# Designing a minibinder against a DUF2203 domain-containing protein

This site on a DUF2203 domain-containing protein from a Chloroflexota bacterium poses a problem of mixed chemistry. Nonpolar side chains lie among charged ones, across helix, loop and strand. A binder has to cover the greasy surface without stranding polar groups away from water.

Target sequence: MPQFTRAEAEALLPRVRPLLEDLKRRKATYDARPSPPVASEIEALLRELAELRVEVKDLDSGLIDFRTQRSGEEVYLCWRLGEGDRIAWWHTLEGGFAARRPLVEN

The starting design is a helical, 94-residue minibinder: SSPISQLIKEIISRLFQALIKSRDSPEFKDEIRRIMRLARELIRMIKEEEEDDDDEDEIKSFYRHLFFAIQMLQNLVEDDEELQEELRKVMREV

Folding the sequences together gives this model.
């Protein structure tokens, strides 16, 4: 079963964006003043994102990956808060954000 | 700022990372066991501080963080009987 097409991942962004904004905000609160209630809020947000099959890679920036296929190889579609309504990047499972490359489309 | 507070932060950070990892990965069990070892160290440190410190509010805060960490661990290992038994051993040290 394919994980996500680009279109499927983009269709999730309206649901994912507010969760990531909240996650980023709660993480900043936790770092400034750690407490179990704030940590519990972060856990709940991470679980909700995991149920959507969104892989959070950095809580502070709202960096996420979606599993996809590219030429028969499993890779990540890569998106971060502030990058708008389109997913423009991909990278290998090993490469991460620093190695991401632009998606080329007609 | 304290050694206990720093250990709490490490445990919780590792728990957040464990939540985003695939539970099917072989590295998941190793990470859970690492967190359990840190939790045992945290229990030991809280108990030592409790004997030497009369700041009851600070000690209560440490225990609240410990119990939250244990709750996260319980949820993470809910489908793994071996890890559940290992966690029960950690909980008996509290």
């Amino acid at each position: 079963m394919p994980q996500f097409t680009r279109a499927e991942a983009e269709a999730l962004l309206p649901r994912v964006r507010p969760l990531l904004e909240d996650l980023k905000r709660r993480k900043a609160t936790y770092d400034a003043r750690p407490s179990p209630p704030v940590a519990s809020e972060i856990e709940a947000l991470l679980r909700e994102l995991a149920e959507l099959r969104v892989e959070v890679k950095d809580l502070d920036s709202g960096l996420i990956d979606f599993r996809t296929q590219r030429s028969g190889e499993e890779v990540y579609l890569c998106w971060r808060l502030g990058e708008g309504d389109r997913i423009a990047w991909w990278h290998t499972l090993e490469g991460g954000f620093a190695a991401r490359r632009p998606l080329v489309e007609n | 700022s304290s050694p206990i507070s720093q250990l709490i932060k490490e445990i919780i950070s590792r728990l957040f990372q464990a939540l985003i990892k695939s539970r099917d990965s072989p590295e998941f069990k190793d990470e859970i066991r690492r967190i359990m070892r840190l939790a045992r160290e945290l229990i030991r440190m809280i108990k030592e501080e409790e004997e030497d410190d009369d700041d009851e509010d600070e000690i209560k805060s440490f225990y609240r963080h410990l119990f939250f960490a244990i709750q996260m661990l319980q949820n993470l290992v809910e489908d793994d009987e071996e890890l559940q038994e290992e966690l029960r051993k950690v909980m008996r040290e509290v």

Its first helix lays I12, F16, L19 and I20 against the target, while its third contributes H65, F68 and M72. All structures and binding outcomes here come from a prediction model, and none is measured. Each variant makes one substitution in the best design so far.

## L76→E

Introducing L76→E leaves the binder's predicted affinity about unchanged. L76, in the third helix, only grazes target R47, whereas glutamate forms a salt bridge with it. Water competes for such charges, which may explain the lack of benefit. Leucine stays.

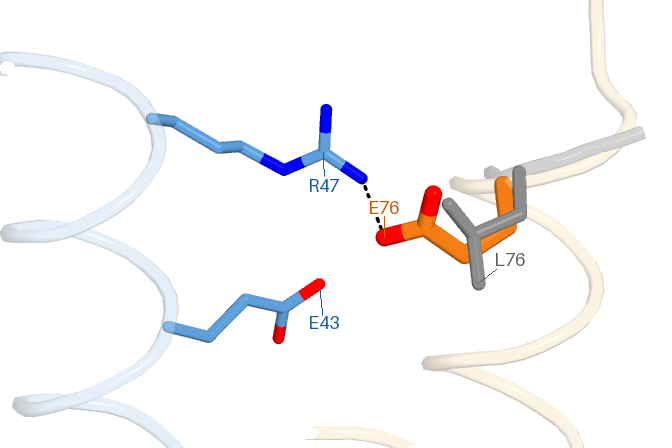
L76→E near target E43 and R47, with the old side chain gray, the new one orange and target residues blue. These views use one predicted model apiece and draw its polar contacts as dashes; the discussion ignores those that don't recur across predictions.

## I12→L

I12→L is predicted to make the binder looser than the best design so far. I12 rests against target Y30, but with leucine the model cannot place the binder reliably. The two side chains differ in branching rather than size, so shape may matter here. Isoleucine stays.

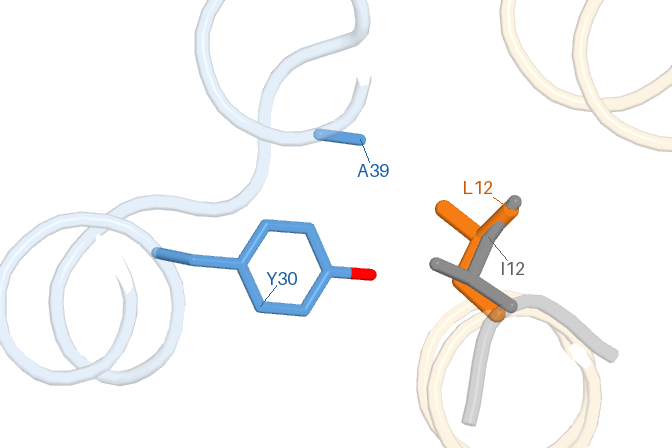
I12→L beside target Y30 and A39.

## I12→Y

By the model's reckoning, the I12→Y variant binds about as well as the best design so far. Tyrosine keeps target Y30 and reaches A39. Binder F16 gains target K27 but loses L46, and binder I20 picks up target L59. These shifts may cancel, and the substitution is not kept.

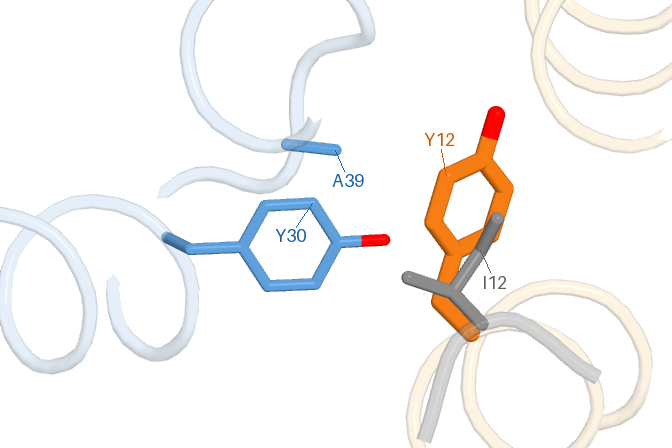
I12→Y with target Y30 and A39.

## F68→M

After F68→M, the binder is expected to bind much as before. The ring covers target P36, A39 and S40, and methionine retains the first two. Binder I20 gains target L59, while binder F16 loses target L46. A flexible nonpolar chain seems an adequate stand-in, but F68 remains.

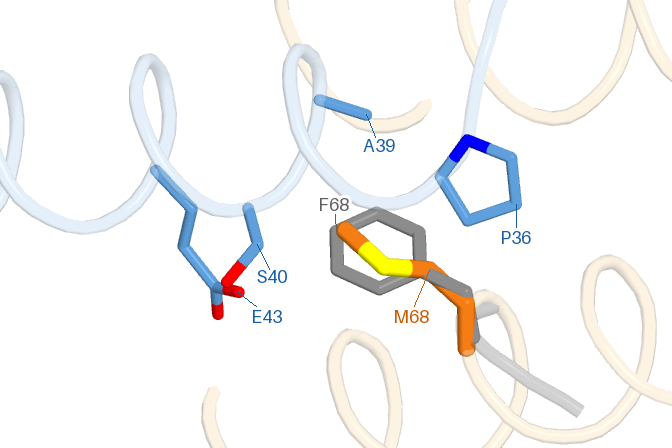
F68→M facing target P36, A39, S40 and E43.

## I20→L

Predicted binding after I20→L is about the same. At the end of the first helix, isoleucine meets target L46 and V56, while leucine meets only V56. The contact with L46 appears dispensable, and the starting design stands.

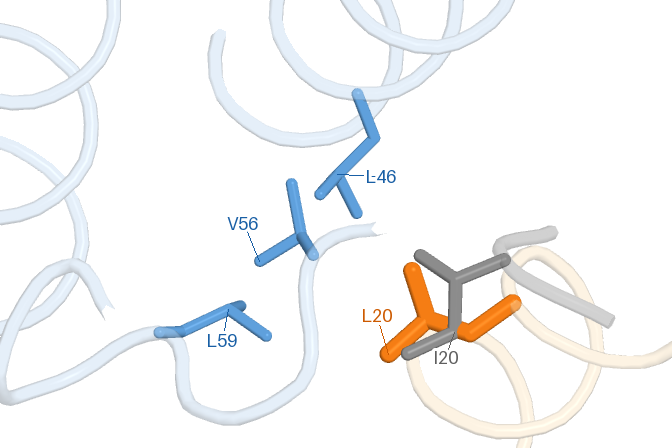
I20→L among target L46, V56 and L59.

## S61→E

Introducing S61→E increases the binder's predicted affinity. Serine, in the third helix, has no lasting contact with the target, and glutamate just brushes target P36. So little contact does not explain the gain, though glutamate generally favors helices more than serine does. This becomes the best design so far.

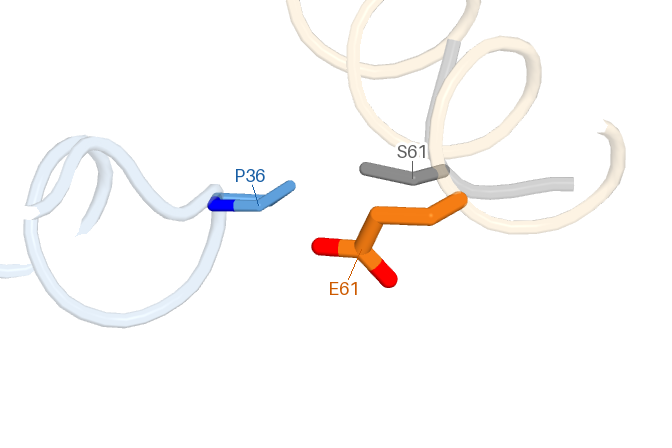
S61→E near target P36.

## F16→Y

F16→Y is expected to make the binder far looser. F16 sits among target Y30, A39, I42 and L59, and with tyrosine the model finds no trustworthy binding arrangement. The added hydroxyl plausibly lacks room or a hydrogen-bonding partner in this largely nonpolar patch. F16 is retained.

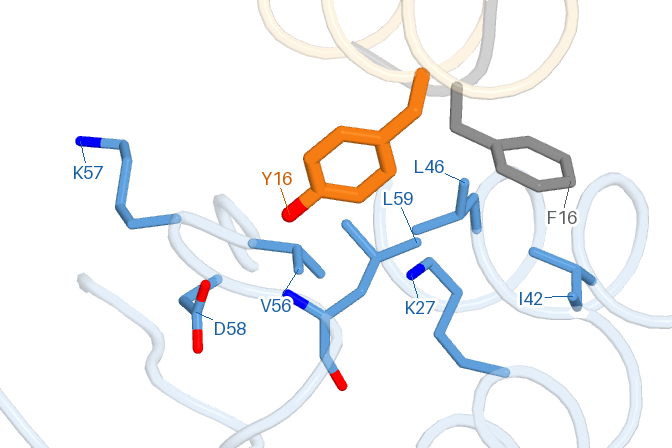
F16→Y, laid onto the earlier design's pose, with target residues including I42, L46, V56 and L59.

## I12→D

The model rates the I12→D variant a weaker binder than the best design so far. Aspartate still touches target Y30 and adds a hydrogen bond to it, while binder H65 gains target P34. Partly shielding a charge from water may cost more than that bond repays. I12 stays.

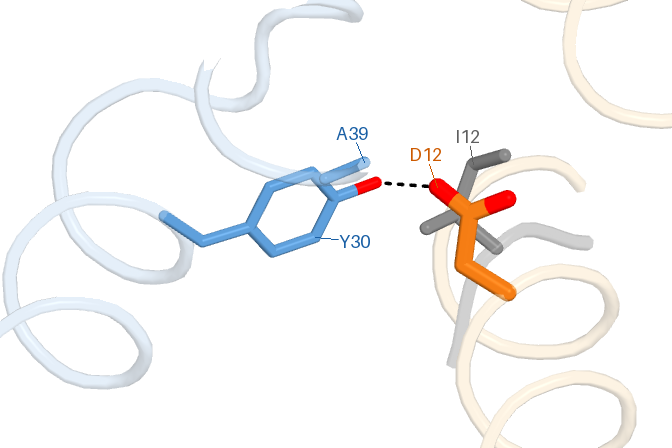
I12→D next to target Y30 and A39.

## H65→W

After H65→W, the binder is predicted to bind more tightly. Histidine lies against target S35 and P36, and tryptophan extends that coverage to Y30 and P34. Binder I12 loses its hold on target Y30, and binder F16 loses target L59. The broad indole probably more than compensates, since proline and tyrosine rings suit aromatic partners. W65 joins E61 in the best design so far.

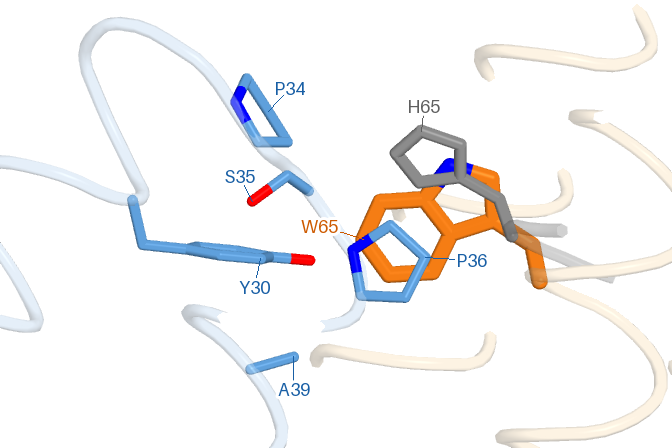
H65→W with target Y30, P34, S35, P36 and A39.

## I12→L alongside W65

Predicted binding after I12→L is weaker in this background too. Isoleucine now only skims target Y30, and leucine skims both Y30 and A39. These faint contacts do not explain the loss, and isoleucine is kept.

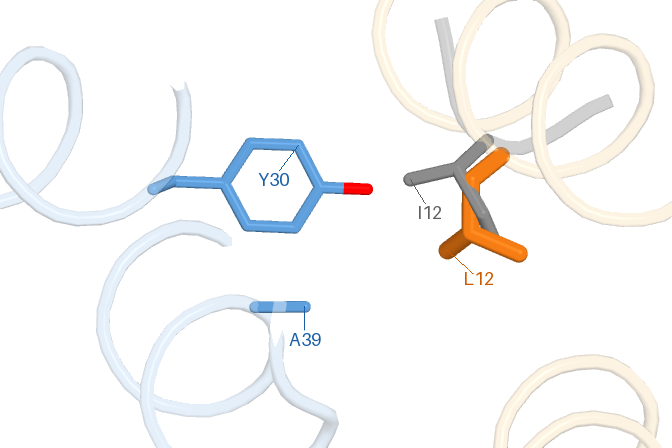
I12→L in the W65 design, near target Y30 and A39.

## S22→E

Introducing S22→E leaves predicted affinity roughly where it was. S22, in the loop after the first helix, makes no consistent target contact. Glutamate forms a salt bridge with target R67 but also approaches the negative charge of target E55. Attraction and repulsion may offset each other, and serine stays.

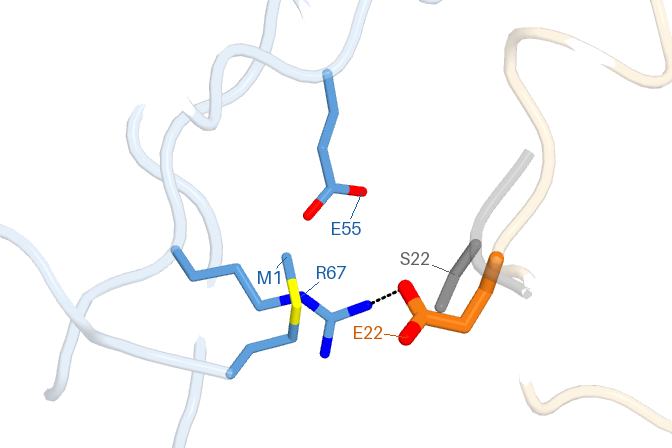
S22→E near target M1, E55 and R67.

## N75→Y

N75→Y is predicted to make the binder neither tighter nor looser. Asparagine, in the third helix, lightly touches target E43 and R47. Tyrosine settles against R47, and binder Q71 gains a hydrogen bond to target E43. Added contact with these charged residues seems to buy little, so N75 remains.

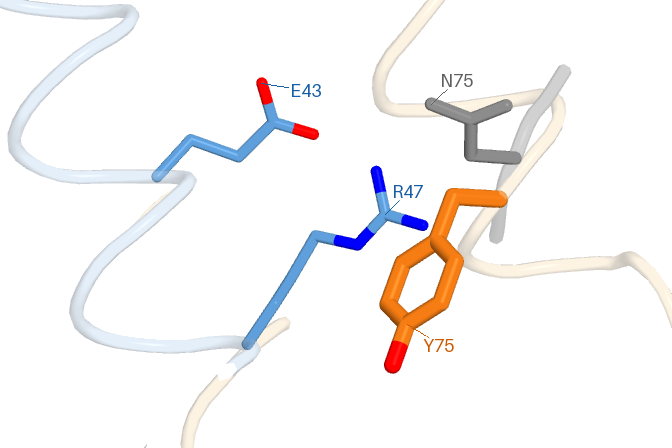
N75→Y beside target E43 and R47.

## W65→Y

By the model's reckoning, the W65→Y variant is a far weaker binder than the best design so far. Tyrosine still covers target P34, S35 and P36 and hydrogen bonds to the backbone of P34 and S35, but gives up Y30. Binder I12 closes on target Y30, and binder E61 on target P36. Like histidine, tyrosine misses Y30, suggesting that the indole's wider span is what counts. W65 stays.

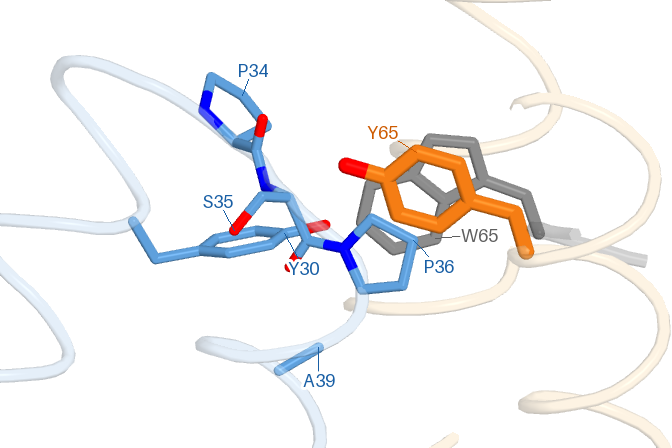
W65→Y against target Y30, P34, S35, P36 and A39.

## I12→W

After I12→W, the binder is expected to bind far more loosely. A light touch on target Y30 gives way to contact with target A39. The indole may crowd a region that binder W65 already occupies, although the contacts do not establish this. I12 is retained.

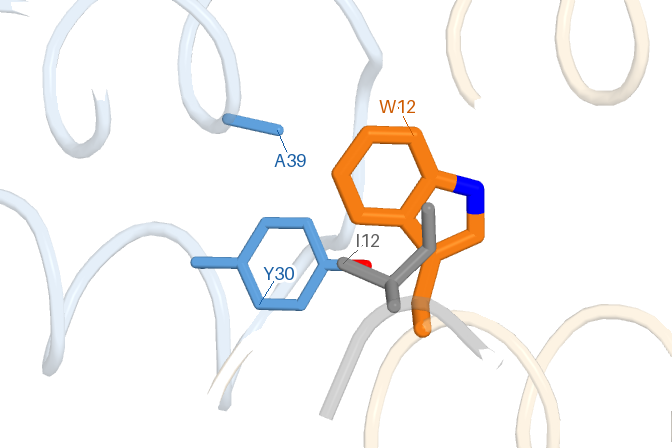
I12→W with target Y30 and A39.

## L19→N

Predicted binding after L19→N is much weaker. Leucine, in the first helix, nestles against target E43 and L46, whereas asparagine scarcely reaches L46. Binder I12 regains target Y30, to no avail. A polar amide is probably poor cover for the target's leucine, and L19 stays.

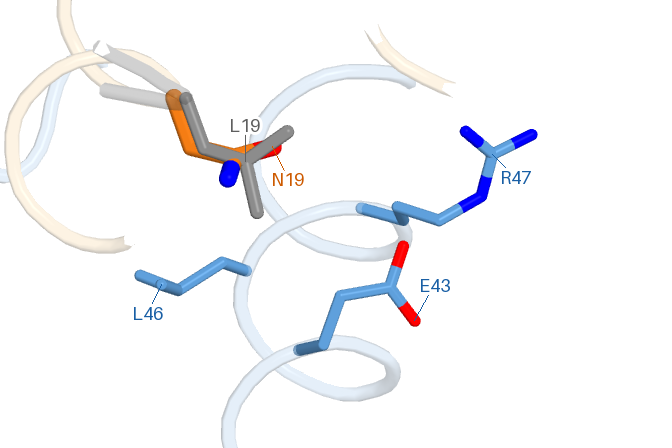
L19→N facing target E43, L46 and R47.

## E61→D

Introducing E61→D leaves predicted affinity essentially unchanged. Aspartate loses the slight contact with target P36, so that contact seems unimportant. Aspartate is also a poor helix former, which makes the shared negative charge a likelier reason than helix preference for the earlier gain over serine. E61 is kept.

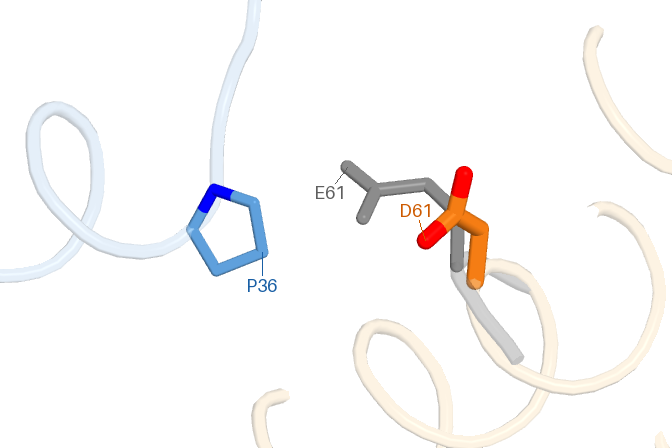
E61→D near target P36.

## I20→A

I20→A is predicted to make the binder far tighter. Isoleucine contacts target L46 and V56. Alanine still touches V56, a strand residue, and now forms a backbone-to-backbone hydrogen bond with it. Binder F16 gains target L46, and binder D24 gains target M1. The small side chain probably lets the backbones approach, which the bulkier isoleucine and leucine would hinder. This becomes the best design so far.

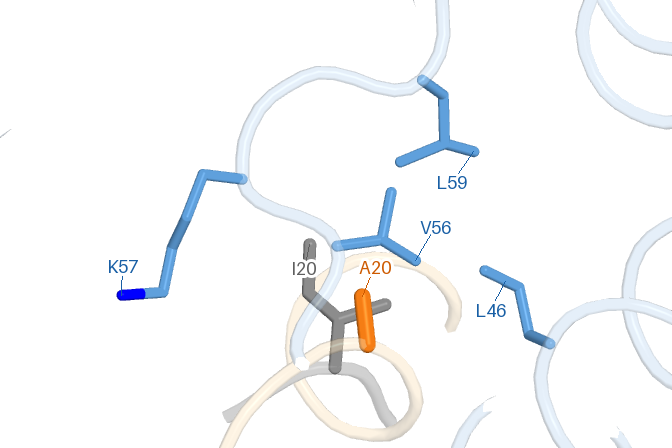
I20→A among target L46, V56, K57 and L59.

## S22→R

The model rates the S22→R variant a far weaker binder than the best design so far. Serine now sits just within reach of target E55 and R67. Arginine holds no stable target contact, and the binder docks differently. Repulsion from R67 could contribute, but the changed pose leaves the cause uncertain. S22 stays.

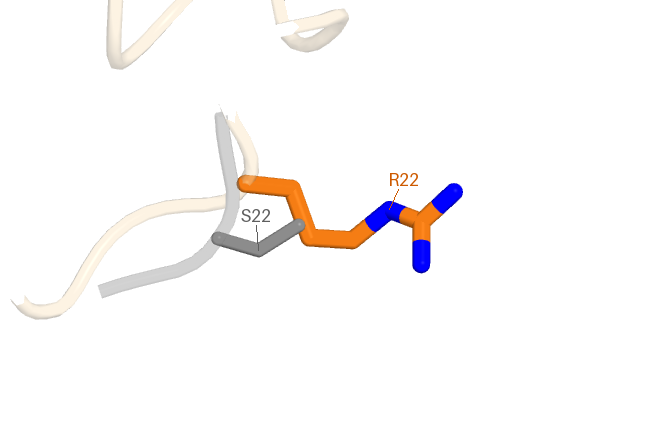
S22→R, with the old binder laid onto the new pose and no target residue close enough to draw.

## What this target wants from a binder

The best design overall carries I20→A, S61→E and H65→W: SSPISQLIKEIISRLFQALAKSRDSPEFKDEIRRIMRLARELIRMIKEEEEDDDDEDEIKEFYRWLFFAIQMLQNLVEDDEELQEELRKVMREV

It is predicted to bind far better than the starting design, and its modelled interface is confident.

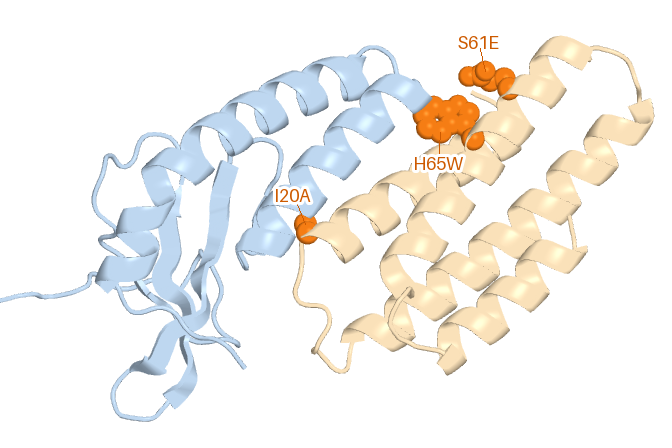
The whole final complex, with the target pale blue, the binder pale orange and side chains that differ from the start as orange spheres.

The predictions favor a nonpolar core, with binder F16 against target Y30, A39, I42 and L46, and binder L19 against target E43, L46 and R47. They also favor a small residue at binder position 20, allowing a backbone hydrogen bond to target V56, and tryptophan at 65, spanning target Y30, P34, S35, P36 and A39.

Around this core, the model prefers an acidic residue to serine at binder position 61 and accepts phenylalanine or methionine at 68. Binder M72 and N75 meet target E43, binder R64 rests on target P36, and binder D24 pairs with target R67, though no variant tests M72, R64 or D24.

The predictions argue against tyrosine at binder positions 16 and 65, asparagine at 19, arginine at 22, and leucine, aspartate or tryptophan at 12. Salt bridges added at 22 and 76 bring no computed gain. This site appears to reward close nonpolar fit and room for the backbones to meet more than it rewards extra polar side-chain contacts.